# Editing a nanobody against sporulation protein YabP

The target is sporulation protein YabP from Coprobacillaceae.

Target sequence: MENSIHFEQTPFHHIYLKDRKTLELTGVKNIESFDSLEFLIETTLGYLNIKGSNLSLIRLDQEKCEVSIKGQIDSLNYLAQKKETKNKESMFDKLLK

Starting nanobody (VHH), numbered sequentially along the chain: QVQLVESGGGLVRTGGSLRLSCAASGSGLTPFYPKWYRQAPGLQREWIATIFSNGQPFYASSVEGRFTGSRENEETVYLYLNNLEPEDTAVYYCEVRDSRTRENYWGQGTQVTVSS

This is the structural model for those sequences.
Amino acid sequence: MENSIHFEQTPFHHIYLKDRKTLELTGVKNIESFDSLEFLIETTLGYLNIKGSNLSLIRLDQEKCEVSIKGQIDSLNYLAQKKETKNKESMFDKLLK
Amino acid sequence: QVQLVESGGGLVRTGGSLRLSCAASGSGLTPFYPKWYRQAPGLQREWIATIFSNGQPFYASSVEGRFTGSRENEETVYLYLNNLEPEDTAVYYCEVRDSRTRENYWGQGTQVTVSS
């Protein structure tokens, strides 16, 4: 339900990664799952998988759609999300796990 | 199917406190990720808190320091409302997301009324 213009609400998705230890995200719609090794985040531009170690969620502001994550960041991957086929998409299944 | 029940609302005076609860039942709903929202009549829903499955809470700035969330178990969370003001008058809702279907579910809400 995001068709209105809001002066304060910007849907832009930005990533700021400092020293591979602090990750700040905008345009975050939801955190689907997370633990100390992995985050799966729904963004306005698709799902983002973040992998690392000692990861923790340190700030969440759902009004501004912002998230801050701390830890050792190893990779960030945007995932393809068209999975209405036969669920034999082993590559996509592995990425979404 | 997921069924959510919010409870604990009521009428309190300014400066009073309430404990809201959100209880979910339904197979296949794990992890349980309740978000708390509130809505005054005629206004948009406002996010106020999220309590993750590990018990870690996050709050909107408008309630930070006054509201405290906690997880009782995988199906029940509490939201403690302290130092209430008339501006906190609203229907309070919890929302959960089924991680398998990525669909959101809402309860019917519980009314909080703060009198001056």

All structures and binding outcomes described here are computed predictions, not laboratory measurements.

## Step 1: F58→G

When introduced into CDR2 of the starting binder, which is the first template, F58→G is predicted to impair binding severely. Binder F58 lies against target strand residues L57, I58, R59 and L60. Glycine has no side chain to cover this stretch, and the variant cannot be placed reliably on the target. Lost packing is the likely cause, perhaps compounded by a more flexible backbone. The edit is dropped.

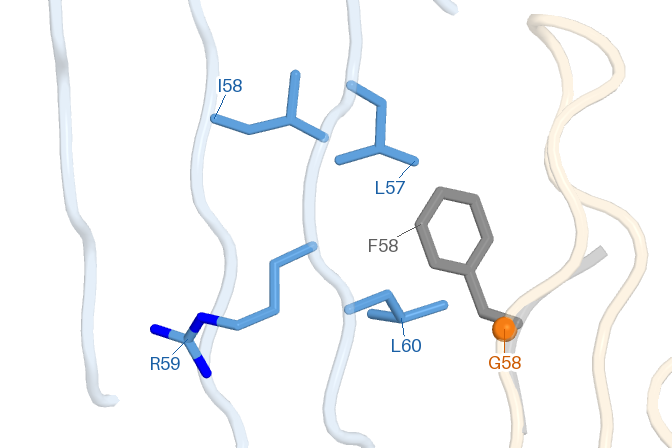
F58→G, with the variant laid onto the template's pose, showing the old side chain in gray, the new residue in orange and target L57, I58, R59 and L60 in blue. The close-ups each come from a single predicted structure, whose polar contacts are dashed; the text counts only contacts that most of the models share.

## Step 2: F52→Y

In this binder, the CDR2 edit F52→Y sharply reduces predicted binding. Binder F52 rests on a hydrophobic patch formed by target I31, F34, L57 and L60. Tyrosine keeps the ring and adds only a hydroxyl, yet no dependable binding pose emerges. The patch may offer that hydroxyl neither room nor a hydrogen-bond partner. The template keeps F52.

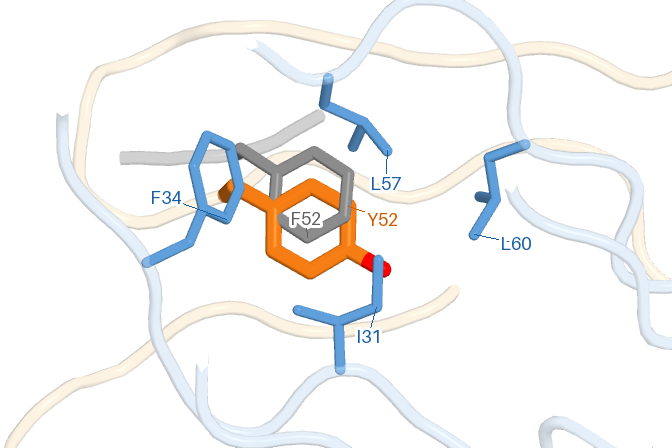
F52→Y beside target I31, F34, L57 and L60.

## Step 3: F52→I and R102→M

If F52→I in CDR2 and R102→M in CDR3 are made together, the binder is expected to bind far worse. In the template, F52 occupies the hydrophobic patch and R102 leans on target Y47, whereas the variant's placement is uncertain. Isoleucine replaces a flat ring with a smaller, branched group, and methionine keeps a long chain but removes the charge. Either edit could contribute, and neither is retained.

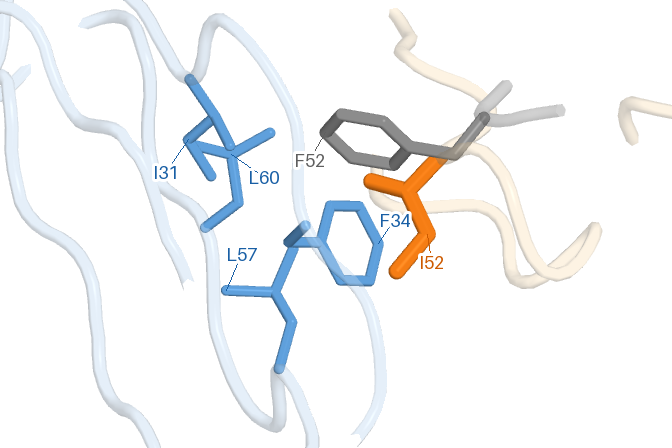
F52→I, with the variant laid onto the template's pose, near target I31, F34, L57 and L60.

## Step 4: T50→A and R97→I

With T50→A in CDR2 and R97→I in CDR3, computed binding goes down steeply. Binder T50 touches target L60, while binder R97 lies against target N30 and forms salt bridges with E32 and E42. The variant has no well-defined pose. Isoleucine cannot pair with the glutamates, which is a plausible cause, but alanine also offers less surface to L60, and the two effects cannot be separated. Both edits are discarded.

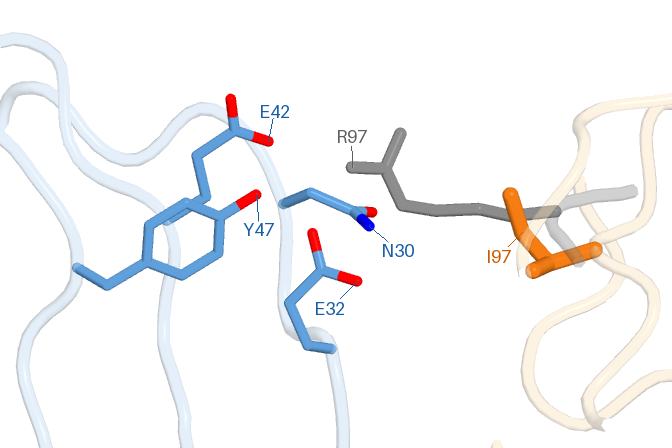
R97→I, with the variant laid onto the template's pose, near target N30, E32, E42 and Y47.

## Step 5: F52→S

After F52→S, modelled binding deteriorates greatly. A small polar side chain replaces the ring that contacts target I31, F34, L57 and L60, and the complex can no longer be modelled with confidence. Serine presumably covers too little of this nonpolar surface and suits it poorly. The template is unchanged.

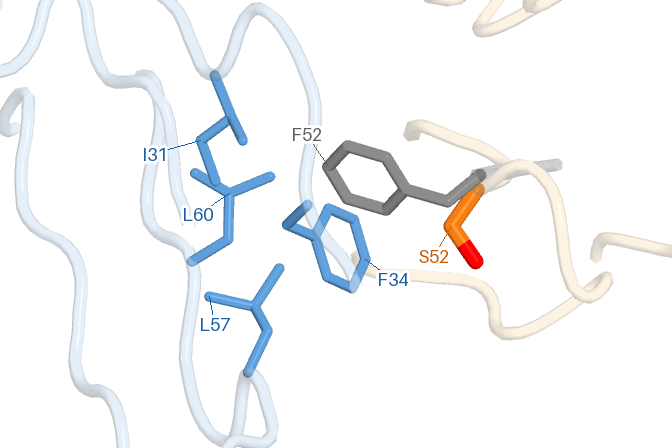
F52→S, with the variant laid onto the template's pose, near target I31, F34, L57 and L60.

## Step 6: F58→Y and R102→Y

Carrying F58→Y and R102→Y, the predicted complex appears far less stable than that of the template. The original binder residues meet target L57 through L60 and target Y47, respectively, but the variant yields no trustworthy pose. A hydroxyl at binder position 58 may be hard to accommodate, or a rigid, neutral ring may substitute poorly for R102. The pair does not distinguish these possibilities, and it is set aside.

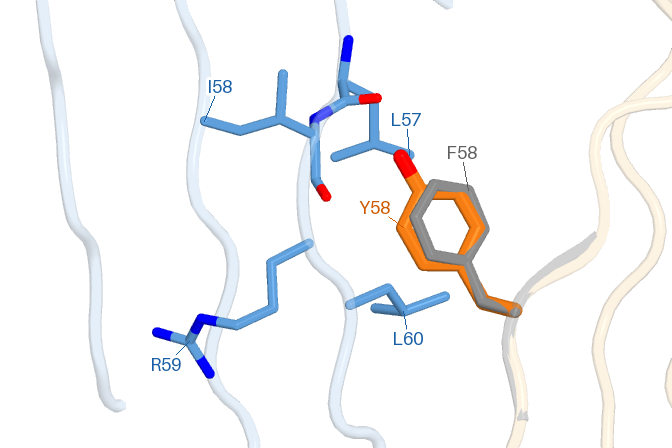
F58→Y, with the variant laid onto the template's pose, near target L57, I58, R59 and L60.

## Step 7: F52→V

When introduced into the template, F52→V is predicted to impair binding severely. Valine is nonpolar but probably too short to span target I31, F34, L57 and L60 as phenylalanine does, and the binder finds no reliable placement. Taken with the tyrosine and serine results, this suggests that the patch selects for size and shape as well as hydrophobicity. F52 stays.

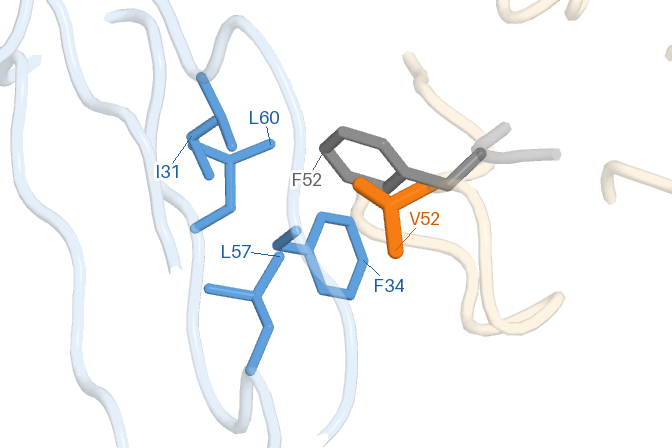
F52→V, with the variant laid onto the template's pose, near target I31, F34, L57 and L60.

## Step 8: F58→L

In this binder, F58→L greatly reduces computed binding. The packing along target L57 through L60 gives way to an uncertain pose, even though leucine is a sizeable hydrophobic residue. Since glycine also fares badly here, the broad, flat face of phenylalanine may be what suits this strand. The edit is not kept.

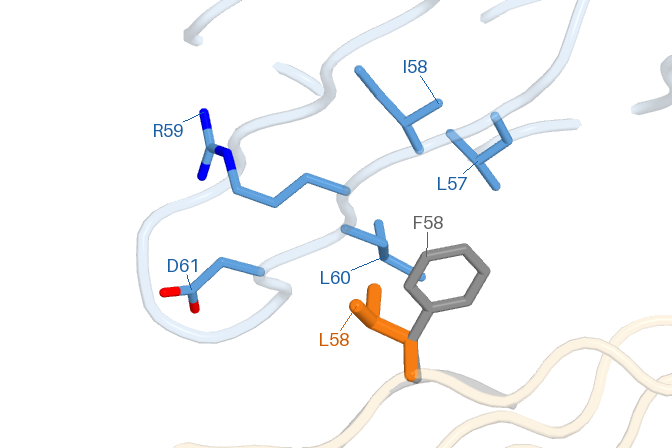
F58→L, with the variant laid onto the template's pose, near target L57 through D61.

## Step 9: Y33→W and F52→K

If Y33→W in CDR1 and F52→K in CDR2 are made, the binder is expected to bind far worse. Binder Y33 only grazes target I31, E32 and S33, and the variant's pose is too doubtful to assign new contacts. Lysine would bring a charge into the hydrophobic patch that F52 covers, which could be enough to explain the loss. The effect of the bulkier tryptophan remains unresolved. Neither edit is carried forward.

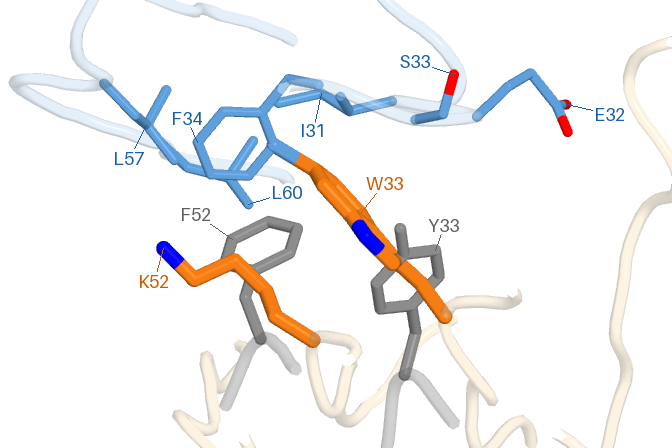
Y33→W and F52→K with target I31, E32, S33, F34, L57 and L60.

## Step 10: T30→D and Y33→N

With the CDR1 edits T30→D and Y33→N, predicted binding goes up. Binder position 30 has no lasting contact with the target before or after. At position 33, the tyrosine's glancing touch becomes hydrogen bonding from asparagine to the backbone of target I31 and E32. An amide can both donate and accept hydrogen bonds, which suits exposed strand backbone.

Elsewhere, binder K35 gains packing against target Q62, and framework residue W47 gains contact with target L60 and a backbone hydrogen bond to E63. W47 loses its contact with target D61, binder T50 leaves L60, and binder Q56 loses its hydrogen bond to the backbone of target L57. The new bonds from N33 offer a plausible explanation, although neither edit is tested alone. Both enter the template.

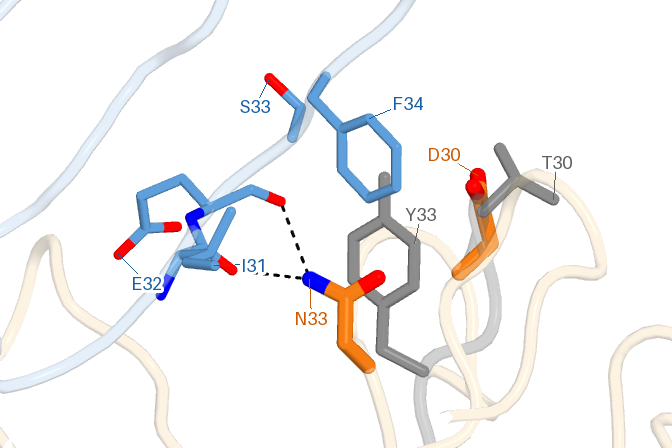
Y33→N and T30→D with target I31, E32, S33 and F34.

## Step 11: S99→R and T101→N

After the CDR3 edits S99→R and T101→N, modelled binding remains comparable. Binder S99 hydrogen-bonds to target N30, E32 and E42, packs against E32 and Y47, and makes a backbone hydrogen bond with Y47. Arginine preserves the packing but exchanges the hydrogen bonds for a salt bridge with E32. Binder position 101 makes no persistent contact in either form, while binder N54 loses its packing and hydrogen bond with target F34. The new charge pair may roughly offset these losses. The template stays as it is.

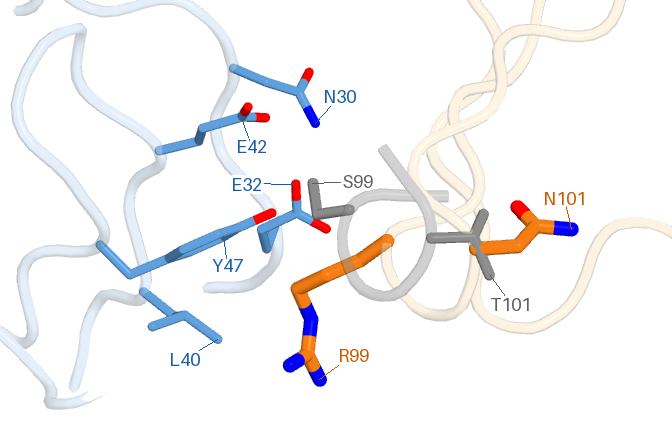
S99→R and T101→N with target N30, E32, L40, E42 and Y47.

## Step 12: P34→Q

Carrying P34→Q in CDR1, the predicted complex appears more stable than that of the template. Neither proline nor glutamine engages the target steadily, but the pose shifts. Binder K35 now hydrogen-bonds to target Q62 in place of packing against it, and binder W47 and T50 regain contact with target D61 and L60, respectively. The backbone hydrogen bond between binder W47 and target E63 disappears, as does the bond from binder N54 to the backbone of target F34.

The benefit is probably indirect. Replacing proline restores a backbone NH and relaxes a conformational constraint, which may let neighbouring residues settle differently. Q34 joins the template.

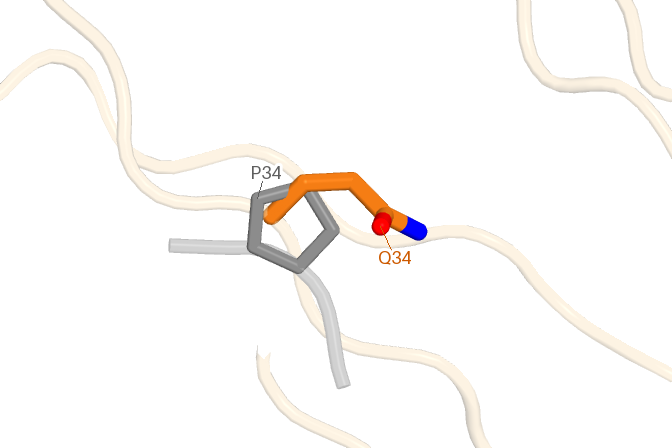
P34→Q, with no target residue close enough to be drawn.

## Step 13: N33→Q

When introduced into this template, N33→Q is predicted to improve binding. In the template's current pose, binder N33 hydrogen-bonds to the backbone of target E32. Glutamine, longer by one methylene, bonds instead to target N30 and the backbone of I31. The pose shifts, bringing binder F32 against target I31, E32 and S33, while binder F52 loses target I31 and binder R102 loses target Y47. The extra reach seems to preserve amide bonding to the strand while letting the adjacent ring pack. The edit is carried forward.

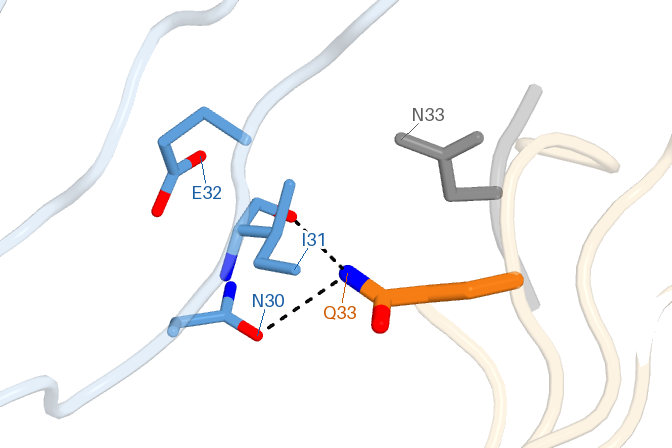
N33→Q with target N30, I31 and E32.

## Step 14: N54→D and P57→A

In this binder, the CDR2 edits N54→D and P57→A sharply reduce predicted binding. Binder position 54 only brushes target F34 as either asparagine or aspartate, and binder position 57 has no consistent contact in either form. The pose nevertheless moves, separating binder F32 from target I31 and breaking the hydrogen bond from binder Q56 to the backbone of target L57, which is present again in the template. Either the added charge or the loss of proline could disturb the loop. Both edits are dropped.

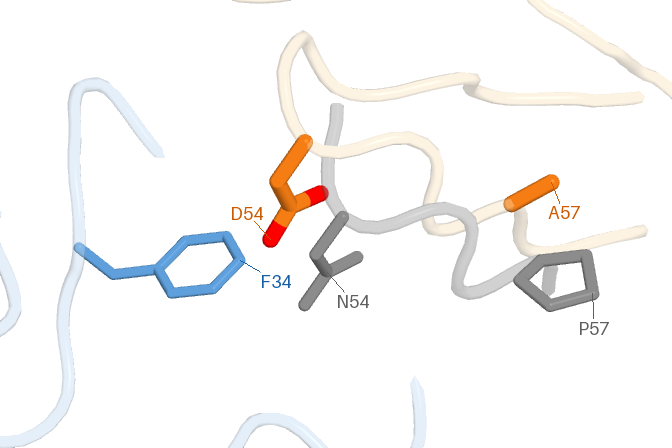
N54→D and P57→A with target F34.

## Step 15: N54→D

If N54→D is made alone, the binder is expected to bind far worse. The light touch on target F34 is gone, and the shifted pose again lacks the contacts of binder F32 with target I31 and binder Q56 with target L57. Aspartate is therefore sufficient for a large loss without P57→A. It resembles asparagine in size, so its charge or its lack of a side-chain hydrogen-bond donor may be responsible. The template keeps N54.

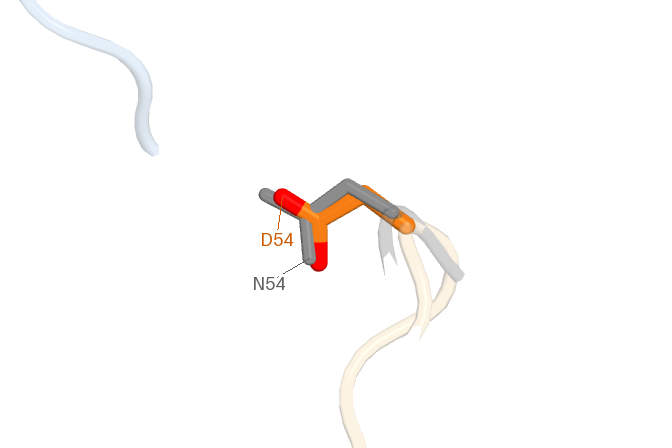
N54→D, with the old binder laid onto the new pose and no target residue close enough to be drawn.

## Step 16: N54→L

With N54→L, computed binding goes down steeply. Leucine does not maintain even the asparagine's slight contact with target F34. As the pose shifts, binder F32 leaves target I31, and binder Q33 and Q56 lose their hydrogen bonds to target N30 and the L57 backbone, respectively. Because leucine is neutral, charge alone cannot account for the sensitivity of this position. Asparagine may support the shape of CDR2, although its sparse target contacts do not establish this. The edit is discarded.

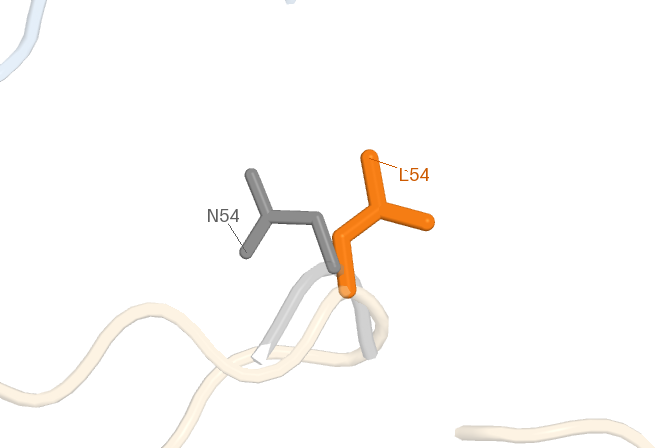
N54→L, with the old binder laid onto the new pose and no target residue close enough to be drawn.

## Step 17: E103→R

After E103→R in CDR3, modelled binding deteriorates, though less than with the edits at position 54. Neither side chain has a sustained interaction with the target, so the contacts do not explain the result. The charge reversal might perturb a loop that already carries R97, R100 and R102. The template keeps E103.

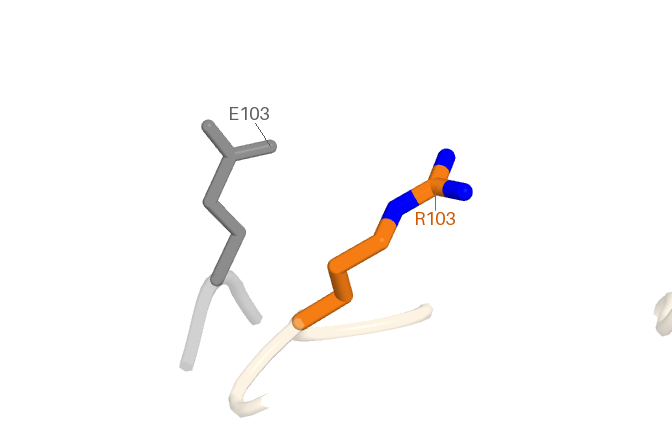
E103→R, with no target residue close enough to be drawn.

## Final design

The best design overall is the template from step 13. It differs from the start by T30→D, Y33→Q and P34→Q, is predicted to bind far better, and has a confidently modelled interface.

Final sequence: QVQLVESGGGLVRTGGSLRLSCAASGSGLDPFQQKWYRQAPGLQREWIATIFSNGQPFYASSVEGRFTGSRENEETVYLYLNNLEPEDTAVYYCEVRDSRTRENYWGQGTQVTVSS

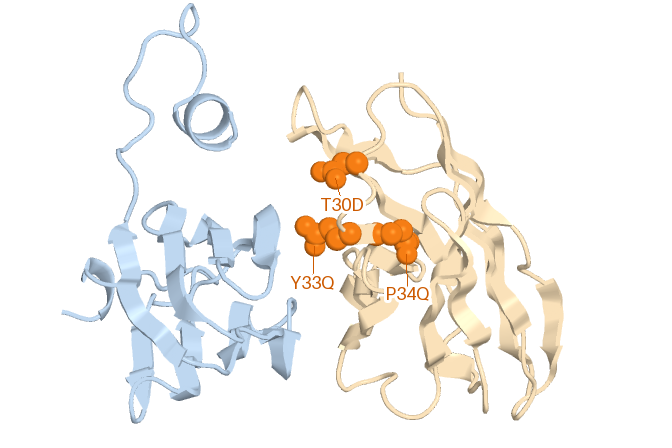
The whole final complex, with the target in pale blue, the binder in pale orange and the side chains that differ from the start as orange spheres.

## What YabP wants from a binder

The predictions favor phenylalanine at binder positions 52 and 58. In the final design, F52 covers target F34, L57 and L60, and F58 lies along target L57 through L60. Two more binder aromatics extend the packing: W47 against target L60 through E63, and F32 against target I31 through F34.

Around these rings, the predictions favor polar side chains that reach the target's strands and the adjoining loop. Binder position 33 does best with glutamine among the residues tried, bonding to target N30 and the I31 backbone, and glutamine is preferred to proline at binder position 34. Binder K35 hydrogen-bonds to target N30 and Q62, binder Y37 to target Q62, and binder Q56 to the backbone of target L57. In CDR3, R97 pairs with target E32 and R102 rests on target F92, although neither arginine is tested alone.

The predictions disfavor smaller, aliphatic or more polar replacements for F52 and F58, including even tyrosine at position 52. They also favor keeping binder N54 over aspartate or leucine, and E103 over arginine, so a position with little direct contact should not be assumed free to change.